# Mutations in a minibinder against a DUF4186 domain-containing protein

The binder covered a surface of loops and helices where arginines lay beside aromatic side chains. That surface belonged to a DUF4186 domain-containing protein from Actinomycetes, and the binder was a 66-residue miniprotein. All structures and effects described here came from computation, and real binding may differ.

Target sequence: MPDPAEIDDRIDRATARPFGRRFHLRGRERATAELRGQQTMRAHAAEIIAERLAPAEPRNDGRQTPYRNHPVFVAQHATATCCRNCLETWHGIAKGHRLDRGERAYVVEVIGRWIDRGLETSTAGRTRGAPPRAGREGGPEGGG

Starting binder: MVRFESEEDMLEIFIEFMEEHGEYDSDRKREFKRVFERKGAKAAREFFIEMYGEPALYLLEYLEDQ

Structure prediction before any mutation:
Amino acid sequence: MPDPAEIDDRIDRATARPFGRRFHLRGRERATAELRGQQTMRAHAAEIIAERLAPAEPRNDGRQTPYRNHPVFVAQHATATCCRNCLETWHGIAKGHRLDRGERAYVVEVIGRWIDRGLETSTAGRTRGAPPRAGREGGPEGGG
Amino acid sequence: MVRFESEEDMLEIFIEFMEEHGEYDSDRKREFKRVFERKGAKAAREFFIEMYGEPALYLLEYLEDQ
């Protein structure tokens, strides 16, 4: 695992690339990250990375990471952790092998730090200050 | 919220998408511009999706929703 300062530098470089600059933690994805919390976001990232990115030759690599519906997906595009080409170019992780435990932990931490940063900042158009628990919200109830 | 009715804005996204996926293609850039100029933004959007499939569709939907 690189030092925290090096991880932050790599995130800065990835998010400064033209494509990466278009991705921000906003809207529904921000709300999910706020509701679920930092530990849950990292746990979800670990599952997603182990399943979708870690294989030596992921299915549909470069085309499989969604853009919406989970903060981790947005983070992957922002931080260049969305495909094996991106990992090689921006994070120095070679293609052609299954990601080992250290490599997976690194990727998860990159994603988690980006989400943490997003939660610490205001975004354009975000409304401040609704209490995080306003009672039950009208959501669909899960059917058993 | 950025509207994608401008040729300049859509072309920039198209180029960035090509560069992100490891391959800039000047022929596709030229054809995108031609489609936009001849048939407008909606047709250029469809060309983008036709060239790159669902990833392009989902990217455009994400950006349009921001």

Binder helix 1 faced target Arg17, Pro18, Phe19 and Arg22, while helix 4 reached target Phe19, Arg22, Phe23, Arg63, Tyr67 and Arg68. Each mutant was made from the working design, the most favored sequence up to that point, and compared with it. Mutated positions are always the binder's, and their partners the target's.

## Glu12Ala/Phe17Leu

In helix 1, Glu12 formed a salt bridge with target Arg22, and Phe17 grazed Phe19 and Tyr67. The mutant's predicted grip was neither tighter nor looser. Ala12 lost the bridge, while Leu17 and binder Glu16 settled against target Phe19, so gains may have offset losses. Neither mutation was kept.

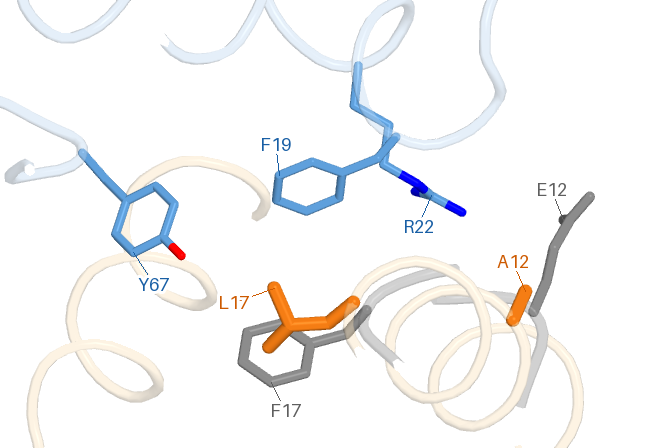
Glu12Ala/Phe17Leu with target Phe19, Arg22 and Tyr67; in all close-ups, old side chains are gray, new ones orange and target residues blue. In every panel, a dashed line is a polar contact in that particular model; the text counts only contacts that most of the models share.

## Glu20Leu/His21Asn

Further along helix 1, Glu20 paired with target Arg17 and rested against Phe19, while His21 brushed Gly62 and Tyr67. As modelled, the mutations impaired binding, and the binder could not be placed reliably. Leucine cannot form a salt bridge, although either change could have been responsible.

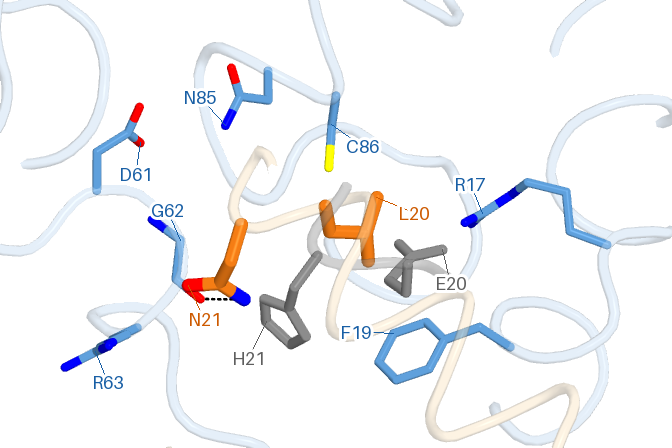
Glu20Leu/His21Asn with target Arg17, Phe19, Gly62 and Arg63.

## Pro55Ile/Leu63Trp

In helix 4, Pro55 lay against target Arg63, and Leu63 against Arg22. With both replaced, predicted affinity fell and the docking became uncertain. Losing the rigid proline or accommodating a bulky tryptophan may have disturbed the helix's fit.

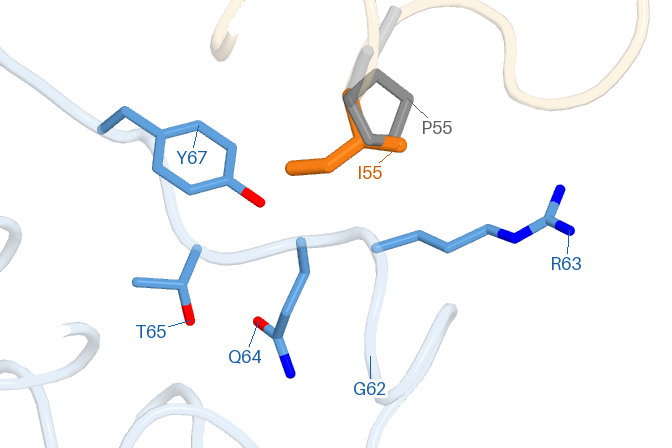
Pro55Ile with target Gly62, Arg63 and Tyr67.

## Glu20Gln

This mutation removed the charge that paired Glu20 with target Arg17, beside Phe19. Modelled binding was about equivalent, so the starting sequence remained the working design. The binder shifted, bringing Gln20 against target Cys86. Binder Glu16 took over Arg17, and Asp9 replaced Glu12 and Glu16 at Arg22, an exchange that plausibly compensated for the lost charge.

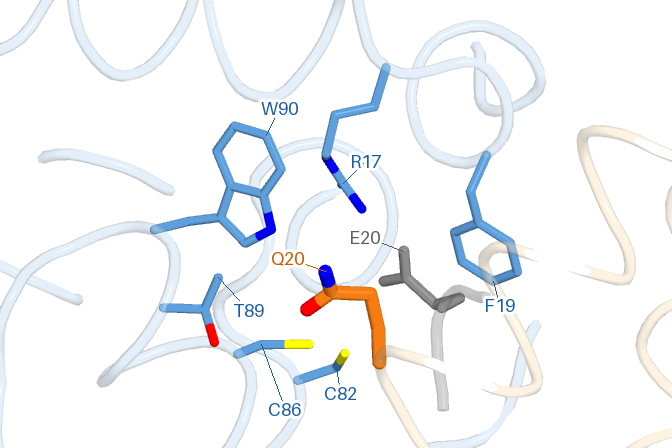
Glu20Gln with target Arg17, Phe19 and Cys86.

## Glu20Ala/Tyr58Asn

Glu20 contacted target Arg17 and Phe19, and Tyr58 in helix 4 leaned on Tyr67. This form was predicted to grip less tightly, and no dependable complex emerged. Both replacements were smaller, probably leaving less surface against the target's rings.

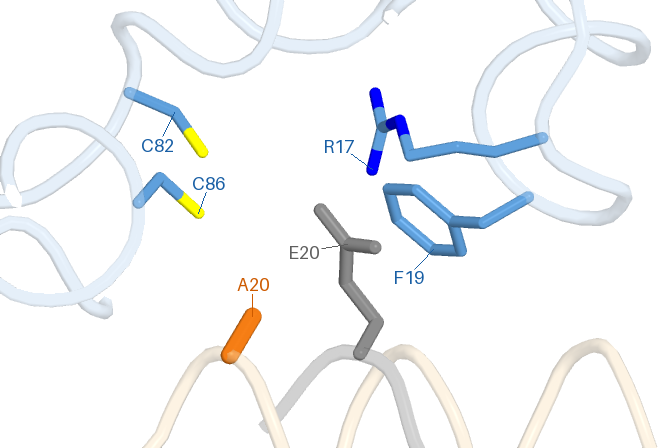
Glu20Ala with target Arg17, Phe19 and Cys86.

## Ile13Leu/Glu20Asn

Ile13 in helix 1 touched target Arg22, and Glu20 touched Arg17 and Phe19. The mutant's expected grip was looser, with its placement unresolved. Asparagine is one carbon shorter than the glutamine tolerated earlier and may have lacked the reach, although leucine's different branching could also have mattered.

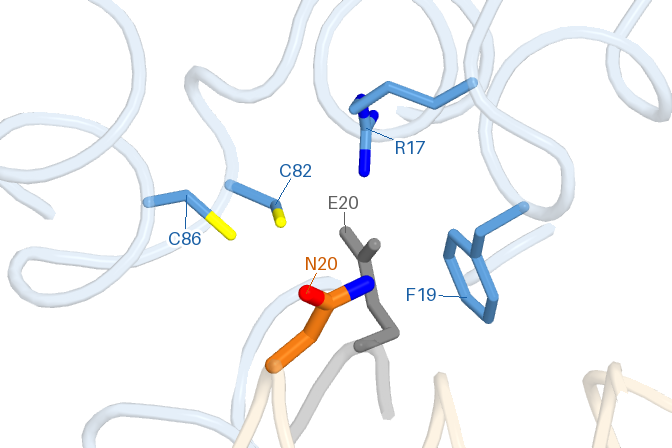
Glu20Asn with target Arg17, Phe19 and Cys86.

## Glu12Leu/Pro55Gln

Glu12 supplied a salt bridge to target Arg22, and Pro55 met Arg63. In the model, the pair severely impaired binding and left no credible arrangement. An earlier mutant had tolerated losing Glu12, which cast some suspicion on the proline substitution without isolating it.

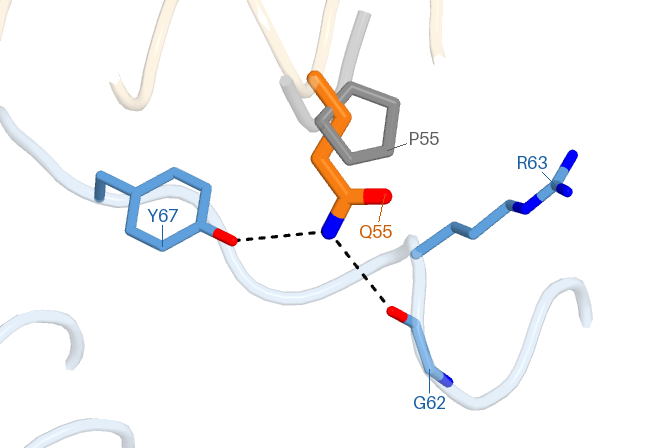
Pro55Gln with target Gly62, Arg63 and Tyr67.

## Leu59Trp/Tyr62Val

In helix 4, Leu59 sat among target Phe19, Phe23 and Tyr67. Tyr62 contacted Phe23, Tyr67, Arg68 and Val74, and hydrogen-bonded to the His24 backbone. Predicted affinity fell steeply, and the binder's position was indeterminate. Valine offers neither tyrosine's ring nor its hydroxyl, and tryptophan may have crowded the aromatic cluster.

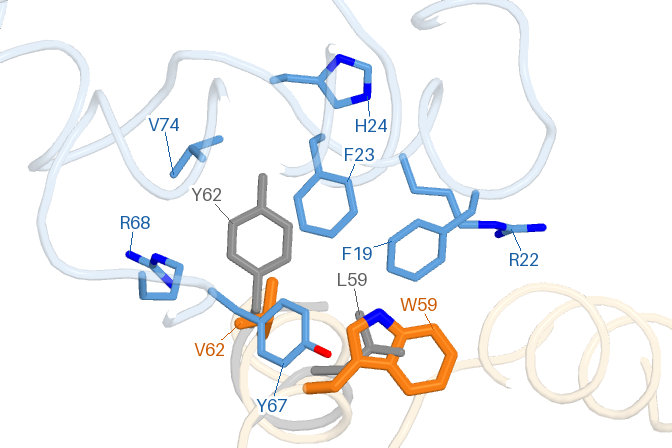
Leu59Trp/Tyr62Val with target Phe19, Phe23, His24, Tyr67, Arg68 and Val74.

## Arg3Gln/Leu59Phe

Arg3, in a loop, had no stable partner, whereas Leu59 touched target Phe19, Phe23 and Tyr67. Computed binding was better, and this mutant became the working design. Phe59 met the same rings and Gln3 remained unengaged, so the contacts did not explain the gain. Aromatic packing or reduced positive charge facing an arginine-rich surface might have contributed.

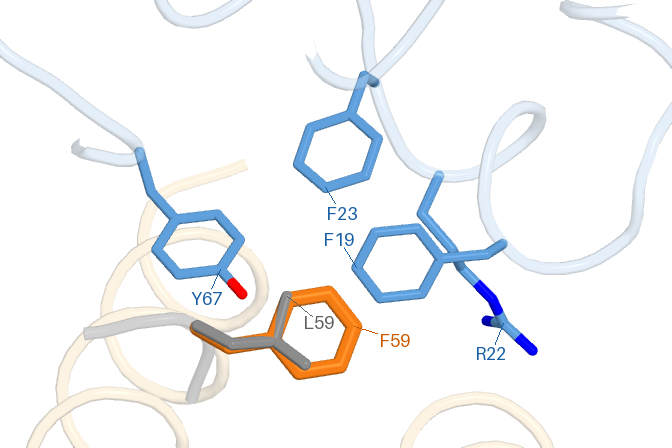
Leu59Phe with target Phe19, Phe23 and Tyr67.

## Glu23Lys/Phe59Leu

The loop residue Glu23 made no lasting contact, and Phe59 lay among target Phe19, Phe23 and Tyr67. This form was predicted to grip far less tightly and could not be docked with confidence. Leucine had fitted in the starting design, so the charge reversal, perhaps repelled by target arginines, was a plausible contributor.

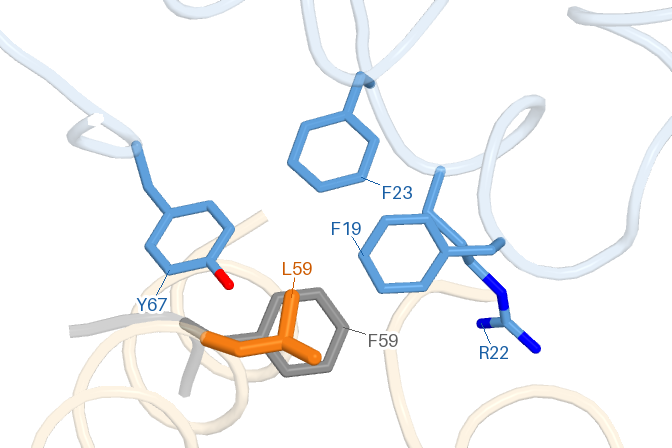
Phe59Leu with target Phe19, Phe23 and Tyr67.

## Glu20Met/Tyr58Lys

Glu20 engaged target Arg17 and Phe19, and Tyr58 engaged Tyr67. The modelled grip was looser than the working design's. Met20 reached target Phe19, Cys83 and Cys86, and its backbone hydrogen-bonded to Asn85. However, Lys58 only skimmed Tyr67, and binder Glu12 and Glu16 released Arg22, losses that may have outweighed the gains.

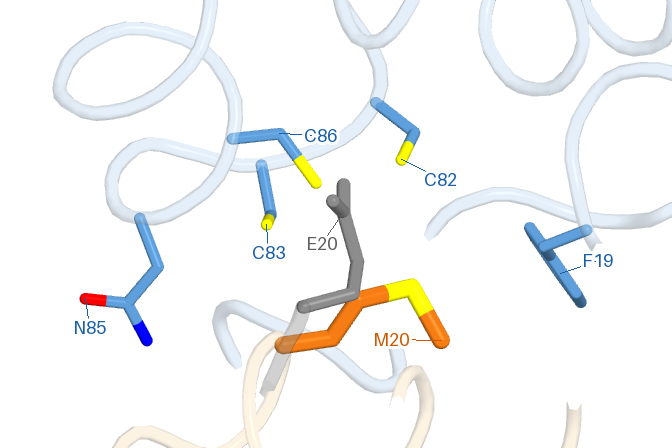
Glu20Met with target Phe19, Cys83, Asn85 and Cys86, the old binder superimposed on the new pose.

## Glu20Ala/Phe59Leu

Glu20 and Phe59 both touched target Phe19, the former also meeting Arg17 and the latter Phe23 and Tyr67. The mutations appeared to impair predicted binding greatly, leaving no trustworthy placement. Alanine could probably reach neither Arg17 nor the cysteines, although its effect was not isolated.

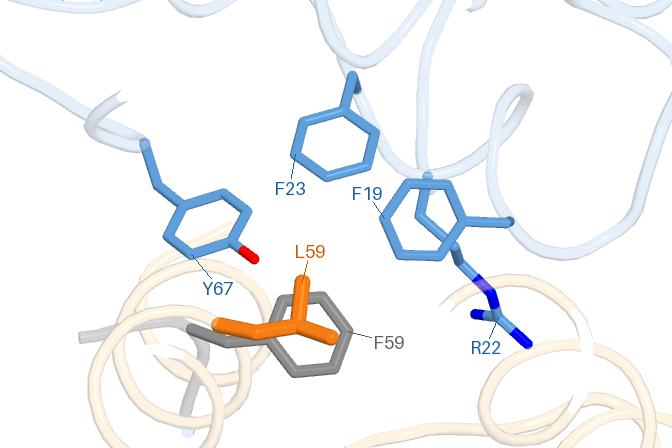
Phe59Leu with target Phe19, Phe23 and Tyr67.

## Glu20Tyr/Asp65Glu

Glu20 paired with target Arg17 beside Phe19, and Asp65 in helix 4 paired with Arg68. Expected affinity dropped sharply, and the complex was poorly defined. Glu65 preserved the charge, making tyrosine's bulk the likelier problem, although a longer acid could also have misaligned the bridge.

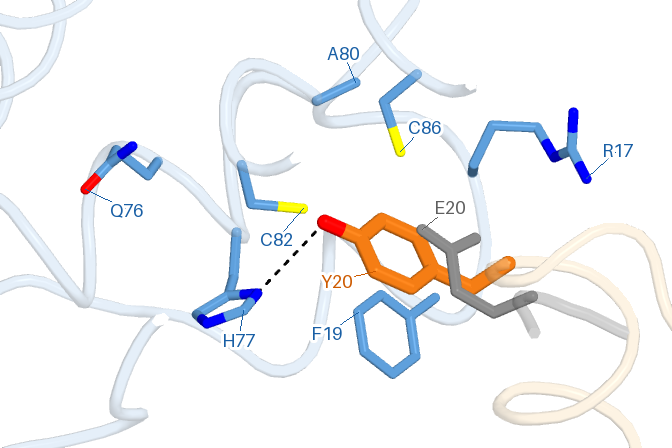
Glu20Tyr with target Arg17, Phe19, Cys82 and Cys86.

## Glu20Gln with Gln3 and Phe59 present

Glu20, still contacting target Arg17 and Phe19, was again replaced by glutamine. Computed binding was worse. The binder shifted, placing Gln20 against target Phe19, Cys83 and Cys86. Binder Asp9 bridged Arg21 and Arg22, and the Gln3 backbone bonded to Arg22, while Glu12 and Glu16 let it go. Unlike before, Glu16 gained no bridge to Arg17, which may explain the difference.

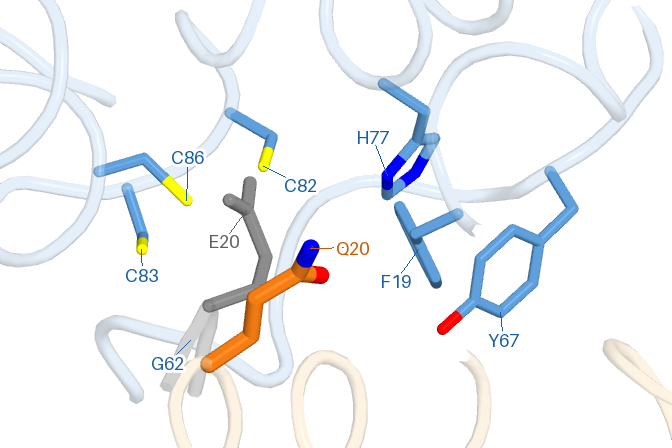
Glu20Gln with target Phe19, Cys83 and Cys86, the old binder superimposed on the new pose.

## Phe17Ala/Glu20Ala

Phe17 had lightly touched target Phe19 and Tyr67 in the starting design, and Glu20 met Arg17 and Phe19. This form was expected to grip much less tightly, with no settled orientation. The truncations probably removed support around target Phe19 and may have loosened the binder's own fold.

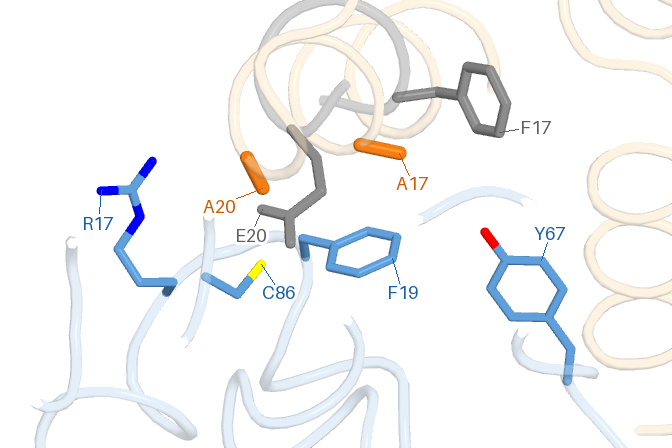
Phe17Ala/Glu20Ala with target Arg17, Phe19 and Tyr67.

## Pro55Leu/Asp65Tyr

Pro55 now only grazed target Arg63 and Tyr67, while Asp65 bridged Arg68. The predicted grip was far looser, and the docking unreliable. Tyrosine could not preserve the salt bridge. Every mutant lacking Pro55 had also fared poorly, though always with a second mutation.

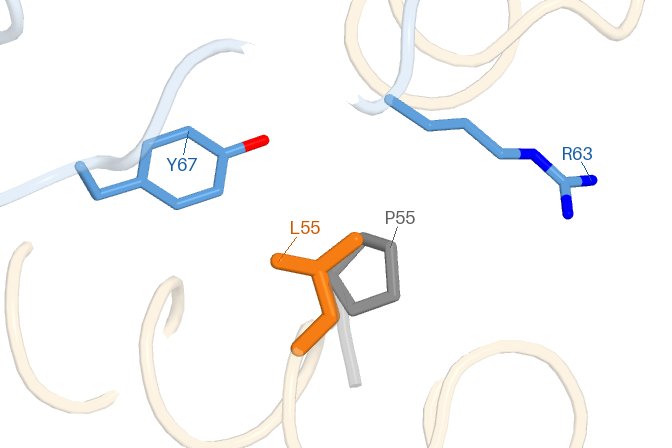
Pro55Leu with target Arg63 and Tyr67.

## Glu20Met/Phe59Leu

Glu20 contacted target Arg17 and Phe19, and Phe59 contacted Phe19, Phe23 and Tyr67. In the model, the pair impaired binding. The binder shifted, with Met20 meeting target Phe19, Cys83, Asn85 and Cys86, and Leu59 missing Phe23. Binder Asp9 bridged Arg21 and Arg22, apparently too little to offset the bridges lost by Glu12, Glu16 and Glu20.

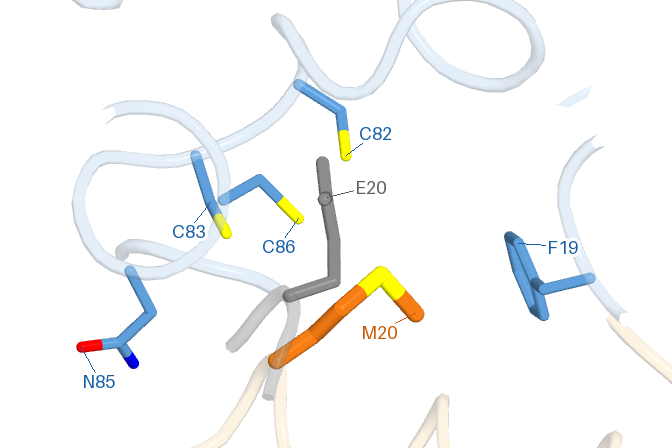
Glu20Met with target Phe19, Cys83, Asn85 and Cys86, the old binder superimposed on the new pose.

## Asp9Glu/Glu20Gln

Asp9, early in helix 1, had no consistent partner, while Glu20 met target Arg17 and Phe19. Predicted affinity rose, and both mutations entered the working design. In a shifted pose, Glu9 bridged target Arg22 in place of binder Glu12 and Glu16, and the Gln3 backbone bonded to it too. Gln20 lay against target Phe19, Cys83 and Cys86, with a backbone hydrogen bond to Asn85, while binder Glu12 and Ile13 covered Pro18.

Because Glu20Gln alone had been unfavorable in this background, Asp9Glu made the difference. Its extra carbon may have let the binder hold Arg22 and Asn85 simultaneously.

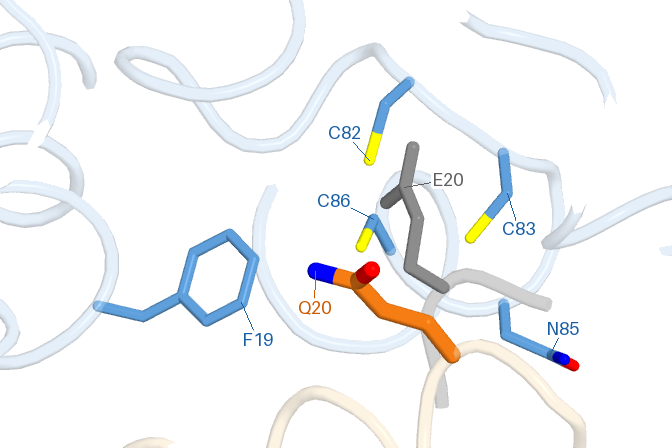
Glu20Gln with target Phe19, Cys83, Asn85 and Cys86, the old binder superimposed on the new pose.

## Phe59Leu

Phe59 still touched target Phe19, Phe23 and Tyr67. With leucine restored, modelled binding was better, and the mutation was kept. Leu59 retained Phe19 and Tyr67, binder Gln66 gained a hydrogen bond to Arg22, and binder His21 left target Gly62. The smaller side chain may have let helix 4 settle into the shifted pose, suggesting that the preferred size depended on context.

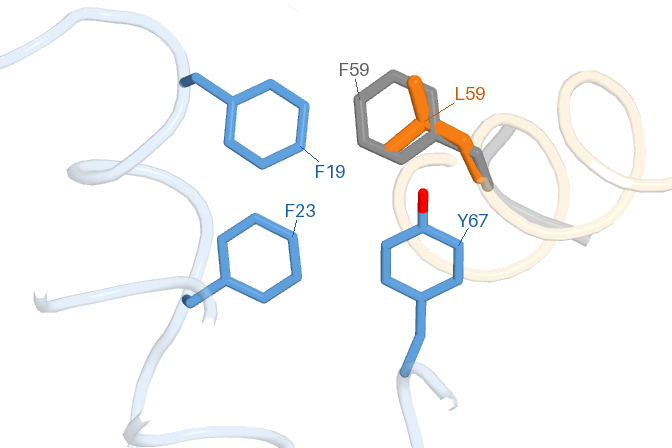
Phe59Leu with target Phe19, Phe23 and Tyr67.

## What the predictions favored

The best design carried Arg3Gln/Asp9Glu/Glu20Gln. It was predicted to bind far better than the starting design, through a confidently modelled interface.

Final binder: MVQFESEEEMLEIFIEFMEQHGEYDSDRKREFKRVFERKGAKAAREFFIEMYGEPALYLLEYLEDQ

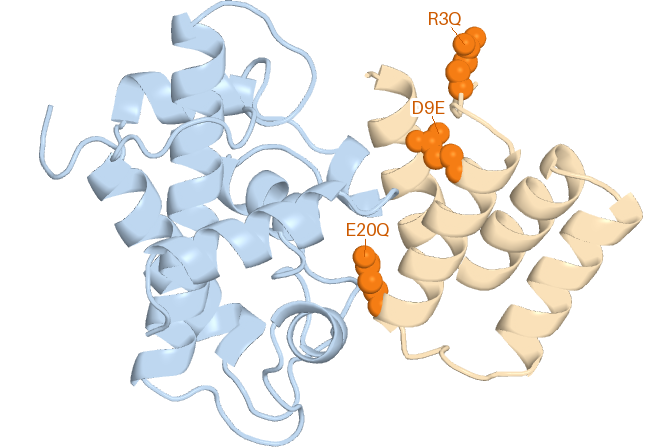
The final complex, with the target pale blue, the binder pale orange and side chains differing from the start as orange spheres.

The predictions favored acids facing the target's arginines, with binder Glu5 at Arg21, Glu9 at Arg22, Glu16 at Arg17 and Asp65 at Arg68. Binder Gln3, Leu63 and Gln66 further surrounded Arg22. Hydrophobic and aromatic side chains, notably binder Ile13, Tyr58, Leu59 and Tyr62, covered target Pro18, Phe19, Phe23 and Tyr67. At binder position 20, glutamine suited the patch formed by target Phe19, Cys83, Asn85 and Cys86, but brought a gain only alongside Glu9. With that pair present, leucine was preferred to phenylalanine at 59.

On the weaker evidence of double mutants, the predictions argued against short, branched or aromatic residues at binder position 20, tryptophan at 59 or 63, lysine at 23, and replacement of Pro55, Tyr58, Tyr62 or Asp65.